The target was the bacterial small ribosomal subunit protein bS20.

Target sequence: MDRHAQQFKRERQDKKRRERNIAAMSKLRSAVKNVLASSKQDEAEKLYKDAVSIIDKAAGKGLIKKNTAARRKSRITRHLNSLA

Starting nanobody, numbered sequentially along the chain: QVQLVESGGGSVQAGGSLRLSCAASGNTSSLRVMGWFRQGPGKEREGVASIFTSSGITYYTDSVKGRFTISQDNAKNTIYLQMNSLKPEDTAMYFCAGISRYVTRGLDEGDYAYWGRGTQVTVSS

Folding the sequences together gives this model.
Amino acid sequence: MDRHAQQFKRERQDKKRRERNIAAMSKLRSAVKNVLASSKQDEAEKLYKDAVSIIDKAAGKGLIKKNTAARRKSRITRHLNSLA
Amino acid sequence: QVQLVESGGGSVQAGGSLRLSCAASGNTSSLRVMGWFRQGPGKEREGVASIFTSSGITYYTDSVKGRFTISQDNAKNTIYLQMNSLKPEDTAMYFCAGISRYVTRGLDEGDYAYWGRGTQVTVSS
Repeated sequence: MDRHAQQFKRERQDKKRRERNIAAMSKLRSAVKNVLASSKQDEAEKLYKDAVSIIDKAAGKGLIKKNTAARRKSRITRHLNSLA
Repeated sequence: QVQLVESGGGSVQAGGSLRLSCAASGNTSSLRVMGWFRQGPGKEREGVASIFTSSGITYYTDSVKGRFTISQDNAKNTIYLQMNSLKPEDTAMYFCAGISRYVTRGLDEGDYAYWGRGTQVTVSS
């Protein structure tokens, strides 16, 4: 009896979830990019902390796999080590 | 080569406070991350807190957040662990650790190259 209303509700919820995931991935990519673009050690360390937090949260939600999270963290850690 | 010497351990009643110190000597300008670890009776050694020496950025294990504060005095090549609201579960040998490169959070025992001999903290109920 409410099939059409339930379908519209599902479609709105699916769209919102997709939009949240797209925004979260964009935030993650920006955080990594900001670390890799940094050249001052103090600034890089601050951006690194933010990026690690964003990566770990995304992995915990299943937005990215554990191996992907590890590779992203390794890349930004290597960047910090190159600045020394 | 870096040498680390902890001090400030002792006995205190639950709810009390202690401040640990770790003095670094040798090639201290090479250090990038320092941290505190602890090993309770019959337990594996676990990370407590870490600090990135250039920026002062810190990390904490969940069980000590809000109660413990890691800090540094770069002029003295010393880091501190201020421990407040102590619980019997905090009873452990506390170790200072250091490394001359960056690691992800510095809360993993395998991250570190230099270790102190430890200082005992005992919290009685």

All structures and effects on binding were predictions from computer models of the interface, not measurements.

The first mutant combined Ser54Glu and Thr58Asn in CDR2 with Tyr102Arg in CDR3, and predicted affinity fell sharply. In the parent sequence, Ser54 hydrogen-bonded to target Asp42, the Thr58 backbone to target Lys49, and Tyr102 to target Gln41, Glu45 and Asn81. The mutant could not be placed reliably, though a glutamate beside Asp42 might be repelled.

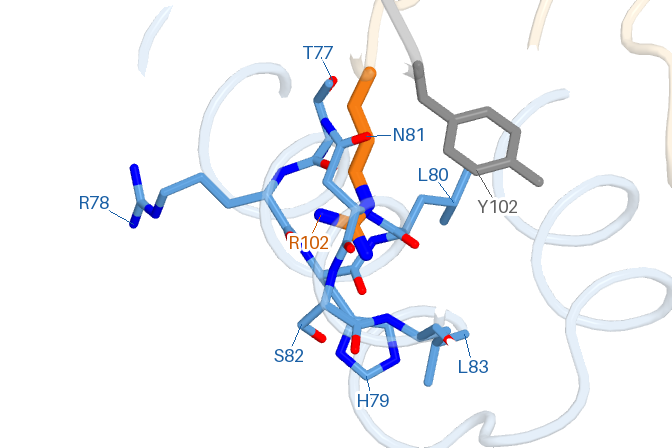
Tyr102Arg overlaid on the earlier pose near target Leu80 and Asn81, with the old side chain gray, the new one orange and target residues blue. These views use one predicted model apiece and draw its polar contacts as dashes; the discussion ignores those that don't recur across predictions.

Thr104Glu and Arg105Phe, both in CDR3, also lowered predicted affinity greatly. Thr104 had packed against target Val52 and Lys73, while Arg105 formed a salt bridge with target Asp56. No dependable pose emerged, but phenylalanine could not have supplied that charge pairing.

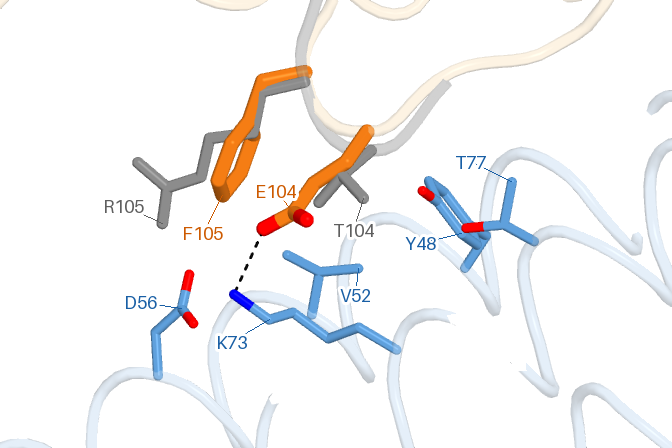
Thr104Glu and Arg105Phe with target Val52, Asp56 and Lys73.

With Gly56Phe and Tyr102His, predicted affinity dropped steeply. Binder Gly56 had no stable contact, whereas Tyr102 lay against target Leu80 and Asn81 and bonded to Glu45. The shorter histidine may not have spanned that site, although the pose was too uncertain to tell.

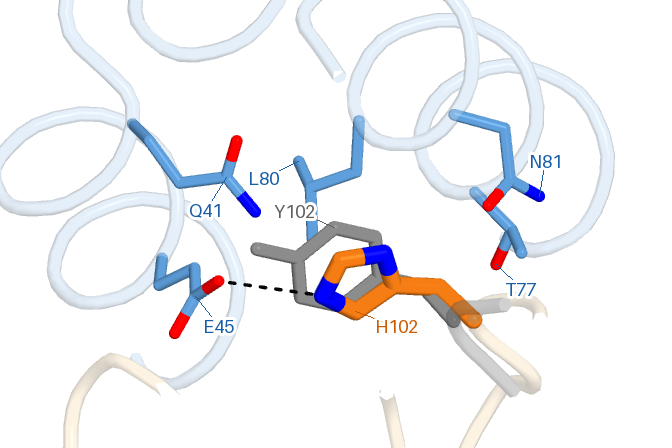
Tyr102His with target Gln41, Glu45, Leu80 and Asn81.

Ile57His with Arg105Lys raised predicted affinity, and this mutant became the parent sequence. His57 kept isoleucine's packing on target Lys46 and Lys49 but lost Glu45. Lys105 preserved the salt bridge to target Asp56 and added packing on Val52, a plausible use of its flexible hydrocarbon stem. Binder Ser55 also gained contact with Lys46.

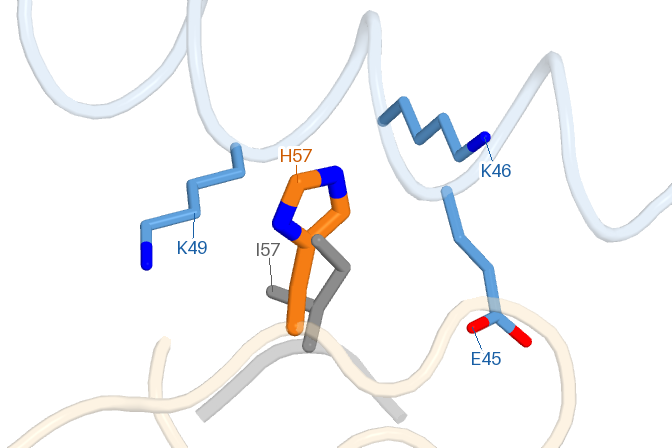
Ile57His with target Glu45, Lys46 and Lys49.

His57Tyr, Thr58Trp and Val103Gln together caused a large fall in predicted affinity. Tyr57 reached target Glu45, and positions 58 and 103 kept their backbone bonds to target Lys49 and Tyr48. However, binder Ser55 lost its packing on Lys46, and Thr104 on Val52, so the larger side chains may have disturbed their neighbors.

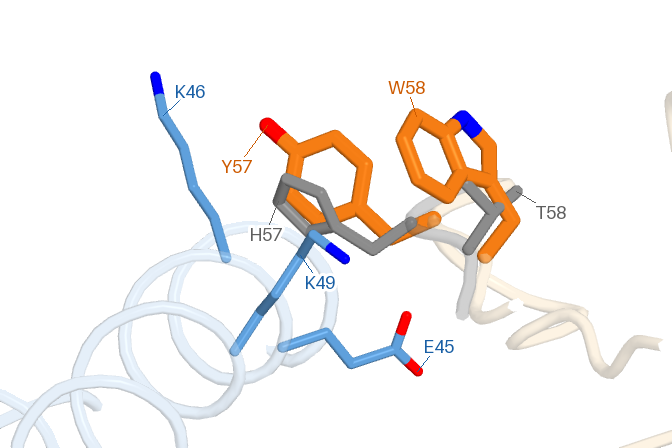
His57Tyr and Thr58Trp with target Glu45, Lys46 and Lys49.

Predicted affinity rose with Ser54Thr and His57Val, and both were carried forward. Thr54 exchanged serine's bond to the target Asp42 backbone for one to Glu45, and packed on Gln41 and Asp42. Val57 touched target Glu45 as well as Lys46 and Lys49, suggesting that a compact hydrophobic group suited their aliphatic stems. In CDR3, Thr104 gained a bond to target Thr77 but left Val52, and Val103 lost its bond to Tyr48.

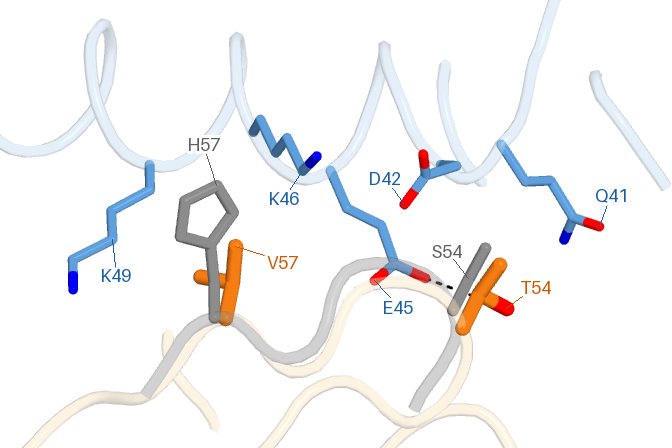
Ser54Thr and His57Val with target Gln41, Asp42, Glu45, Lys46 and Lys49.

The next mutant carried Thr28Ile in CDR1, Val57Tyr and Thr104Asp, and its predicted affinity was far lower. Position 28 stayed off the interface, and Tyr57 kept valine's partners. Asp104 traded the bond to target Thr77 for a salt bridge with Lys73, while binder Ser55 lost its packing on Asp42 and Lys46. The new charge pair evidently did not offset the other changes.

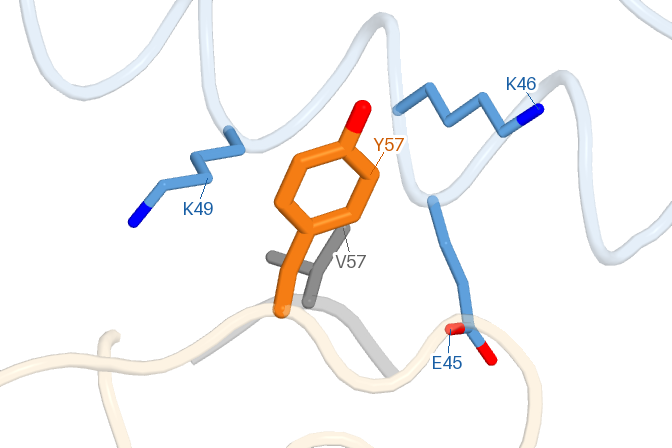
Val57Tyr with target Glu45, Lys46 and Lys49.

Ser55Tyr with Thr58Trp lowered predicted affinity. Tyr55 kept the backbone bond to target Glu45 but lost serine's side-chain bond and its contact with Asp42. Trp58 packed on target Tyr48 and Lys49, and the backbone bond to Lys49 passed to binder Val57. Binder Thr54 also lost its Glu45 bond, suggesting that the added bulk disrupted the polar network.

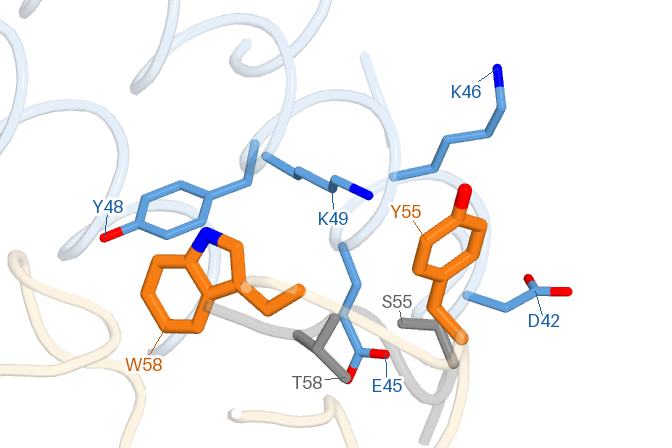
Ser55Tyr and Thr58Trp with target Asp42, Glu45, Tyr48 and Lys49.

Predicted affinity fell heavily after Ser55Pro and Gly56Ile. Proline has neither a hydroxyl nor a backbone NH, and the bonds from position 55 to target Glu45 vanished. Ile56 only grazed target Lys49, as glycine had grazed Glu45. The nanobody shifted, taking Thr54 away from target Gln41 and Asp42, perhaps because both substitutions restricted the loop's shape.

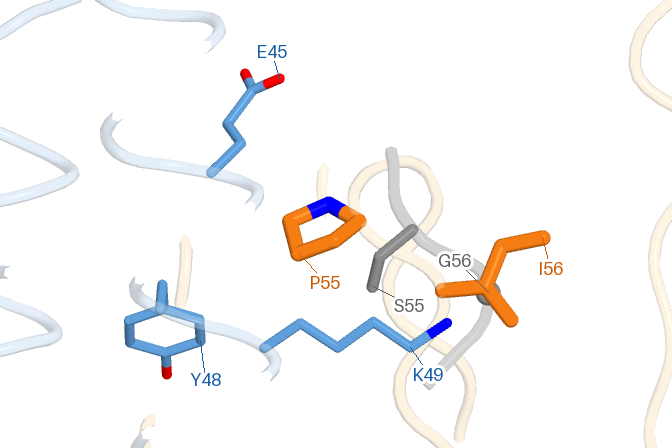
Ser55Pro and Gly56Ile with target Glu45, Tyr48 and Lys49, the old binder overlaid on the new pose.

Val57Ile and Lys105Ser produced a steep decline in predicted affinity. Ile57 kept only target Lys49 among valine's partners, and Ser55 lost packing too. Ser105, short and uncharged, gave up both target Val52 and the Asp56 salt bridge. That was the likelier cause, since the starting design had accommodated Ile57.

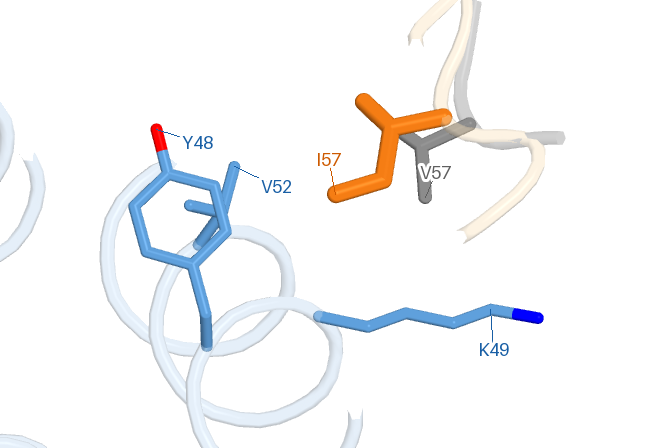
Val57Ile with target Tyr48, Lys49 and Val52, the old binder overlaid on the new pose.

For Val57His with Tyr102Phe, predicted affinity was much reduced. His57 touched the same target residues as valine. Phe102 still packed on target Leu80 and Asn81 but, lacking the hydroxyl, lost the bonds to Gln41 and Glu45, and binder residues 54 and 55 left Asp42. Histidine had appeared in an earlier gain, so suspicion fell on the missing hydroxyl.

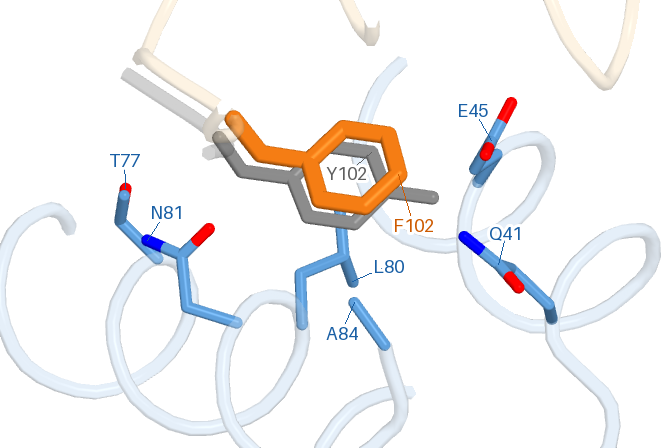
Tyr102Phe with target Gln41, Glu45, Leu80 and Asn81.

Thr54Gln, Thr104Ser and Asp108Asn raised predicted affinity, giving a new parent sequence. The longer Gln54 packed across target Gln41, Asp42 and Glu45, bonding to Glu45 through its backbone. Binder Arg32 in CDR1 replaced Tyr102 as the hydrogen-bond partner of Gln41. Ser104 left target Lys73 and Thr77 and merely brushed Tyr48, while position 108 had no stable contact before or after. The gain may have arisen around Gln41, but no substitution was tested alone.

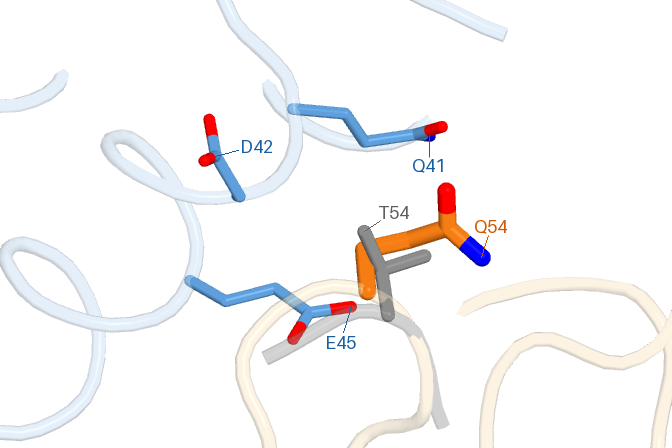
Thr54Gln with target Gln41, Asp42 and Glu45.

A large drop in predicted affinity followed Phe52Gln and Ser55Asn. The Phe52 ring in CDR2 had rested on target Glu45 and Tyr48, whereas glutamine scarcely reached Tyr48. Asn55 abandoned Glu45 for Lys49, the pose moved, and binder Arg32 and Gln54 lost target Gln41. The original pair probably helped hold CDR2 in register with the helix.

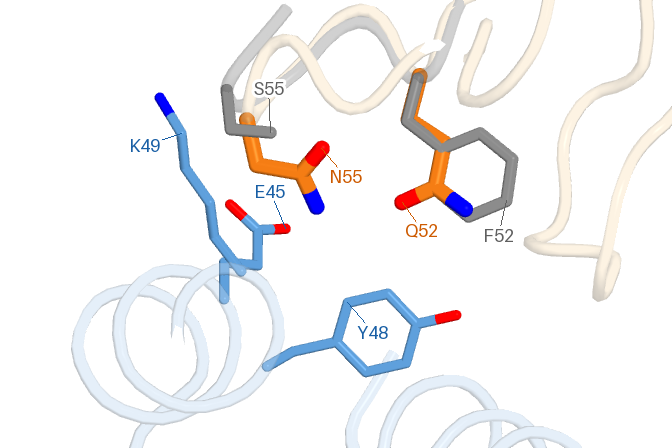
Ser55Asn and Phe52Gln with target Glu45, Tyr48 and Lys49, the old binder overlaid on the new pose.

Gln54Met with Tyr102Phe sent predicted affinity far down. Met54 retained only target Gln41, and Phe102 kept its backbone bond to target Asn81 but lost the bond to Glu45. Binder Arg32 also left Gln41. Nonpolar replacements seemed poorly suited to this acidic, polar patch.

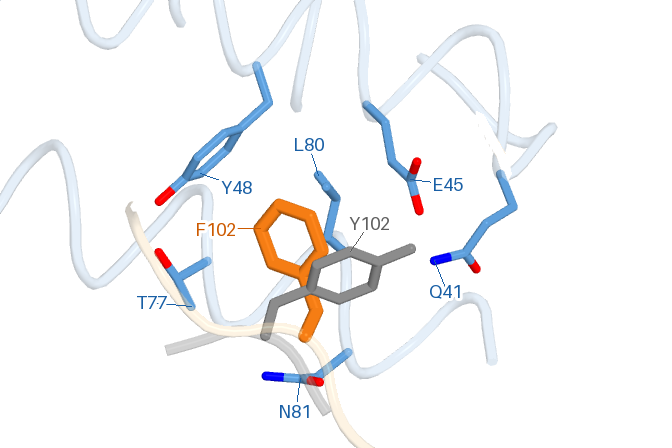
Tyr102Phe with target Glu45, Tyr48, Leu80 and Asn81.

Predicted affinity fell sharply with Phe52Leu and Val57Tyr. The original residues had both packed on target Glu45, with Phe52 also against Tyr48 and Val57 against Lys46 and Lys49. The mutant had no trustworthy pose, so contacts could not explain the loss.

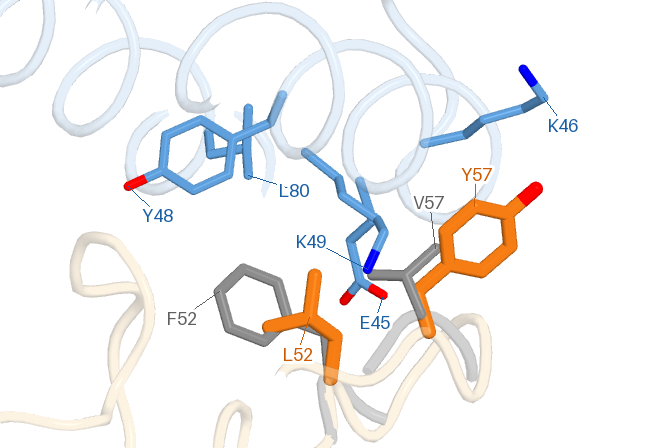
Val57Tyr and Phe52Leu with target Glu45, Lys46, Tyr48 and Lys49.

Pairing Val57Tyr with Tyr102Phe likewise cut predicted affinity severely. Tyr57 kept valine's partners, but Phe102 again packed without bonding to target Glu45. Binder Phe52 lost Glu45, and Arg32 lost Gln41. Every Phe102 mutant had fared badly, which pointed to the hydroxyl without isolating it.

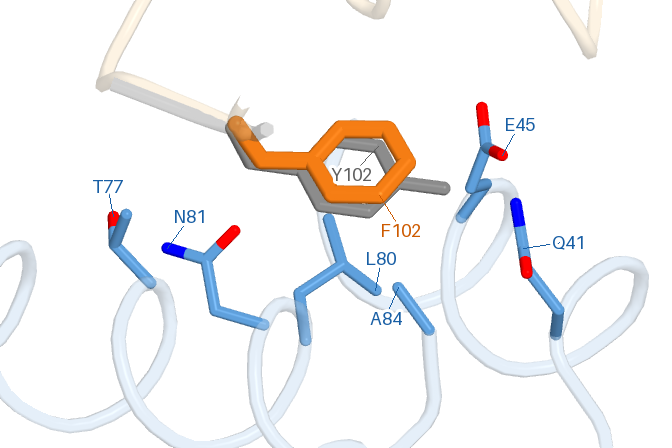
Tyr102Phe with target Gln41, Glu45, Leu80 and Asn81.

Ser55Ala, Val57Leu and Thr58Phe lowered predicted affinity. Ala55 made no hydrogen bonds to target Glu45, Leu57 slid toward target Tyr48 and Val52, and position 58 lost its hold on Lys49. In the shifted pose, binder Arg32 left Gln41 for a salt bridge with Glu45, which apparently did not make up for the lost CDR2 bonds.

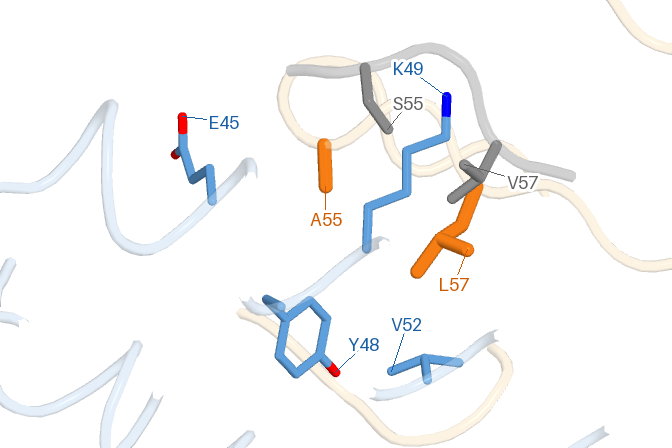
Val57Leu and Ser55Ala with target Glu45, Tyr48, Lys49 and Val52, the old binder overlaid on the new pose.

Arg101Val and Val103Ser left predicted affinity essentially unchanged, and the parent sequence was retained. Before and after, binder position 101 only skimmed target Asn81, and position 103 skimmed Tyr48 and Thr77. Such marginal contact probably explained the tolerance.

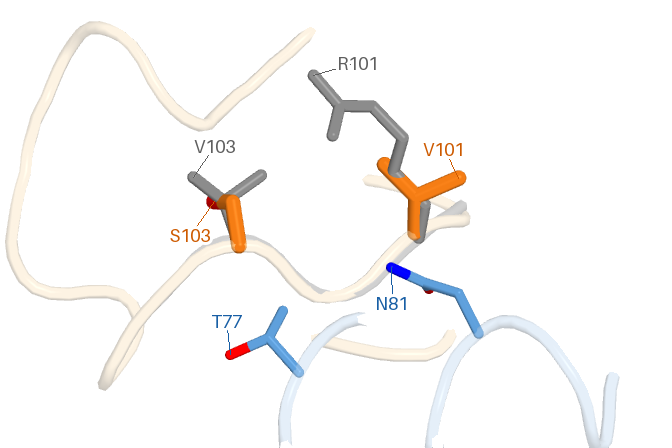
Val103Ser and Arg101Val with target Thr77 and Asn81.

With Phe52Leu and Tyr59Leu, predicted affinity declined greatly. Leu52 kept target Glu45 but lost Tyr48, and Leu59 lost tyrosine's packing on target Lys49. Binder Arg32 also left Gln41, and Gln54 left Asp42. Leucine may have lacked the reach and flat surface of the rings.

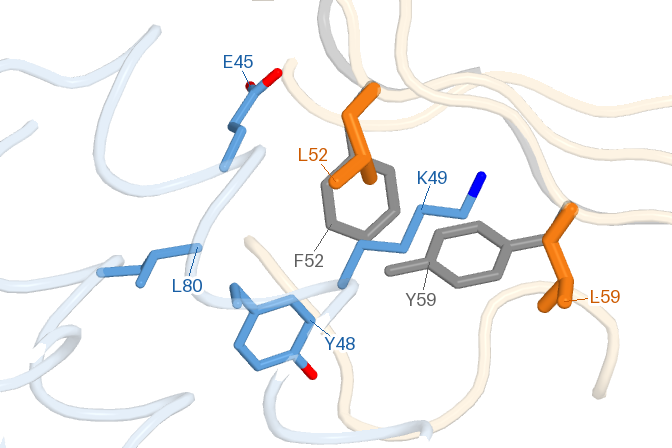
Phe52Leu and Tyr59Leu with target Glu45, Tyr48 and Lys49.

The best design overall carried Ser54Gln, Ile57Val, Thr104Ser, Arg105Lys and Asp108Asn. Its modelled interface was confident, and its predicted affinity was far above the start.

Final sequence: QVQLVESGGGSVQAGGSLRLSCAASGNTSSLRVMGWFRQGPGKEREGVASIFTQSGVTYYTDSVKGRFTISQDNAKNTIYLQMNSLKPEDTAMYFCAGISRYVSKGLNEGDYAYWGRGTQVTVSS

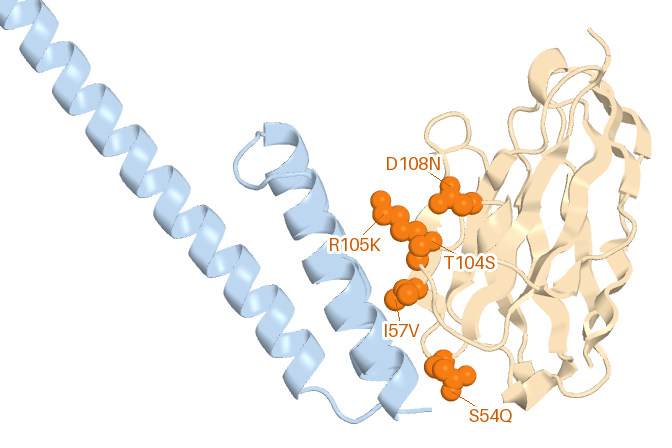
The final complex, with the target pale blue, the binder pale orange and side chains that differ from the start as orange spheres.

The predictions favored a binder centered on the helical face around target Glu45, though substitutions always came in groups, so individual preferences remained inferences. Glu45 was best served by the hydroxyls of binder Ser55 and Tyr102, with the tyrosine ring also lying on target Leu80 and Asn81. Polar Gln54 covered target Gln41 and Asp42, with Arg32 bonding to Gln41. Aromatic Phe52 and Tyr59 packed on target Tyr48 and Lys49 respectively, compact Val57 fitted against Lys46 and Lys49, and the Thr58 backbone bonded to Lys49. Target Asp56 called for a positive side chain at binder position 105, while positions 101 and 103 allowed some freedom.

The predictions disfavored designs that replaced Ser55, Tyr102 or the rings at 52 and 59, put bulky aromatics at 56, 57 or 58, made 104 acidic, or removed the charge at 105.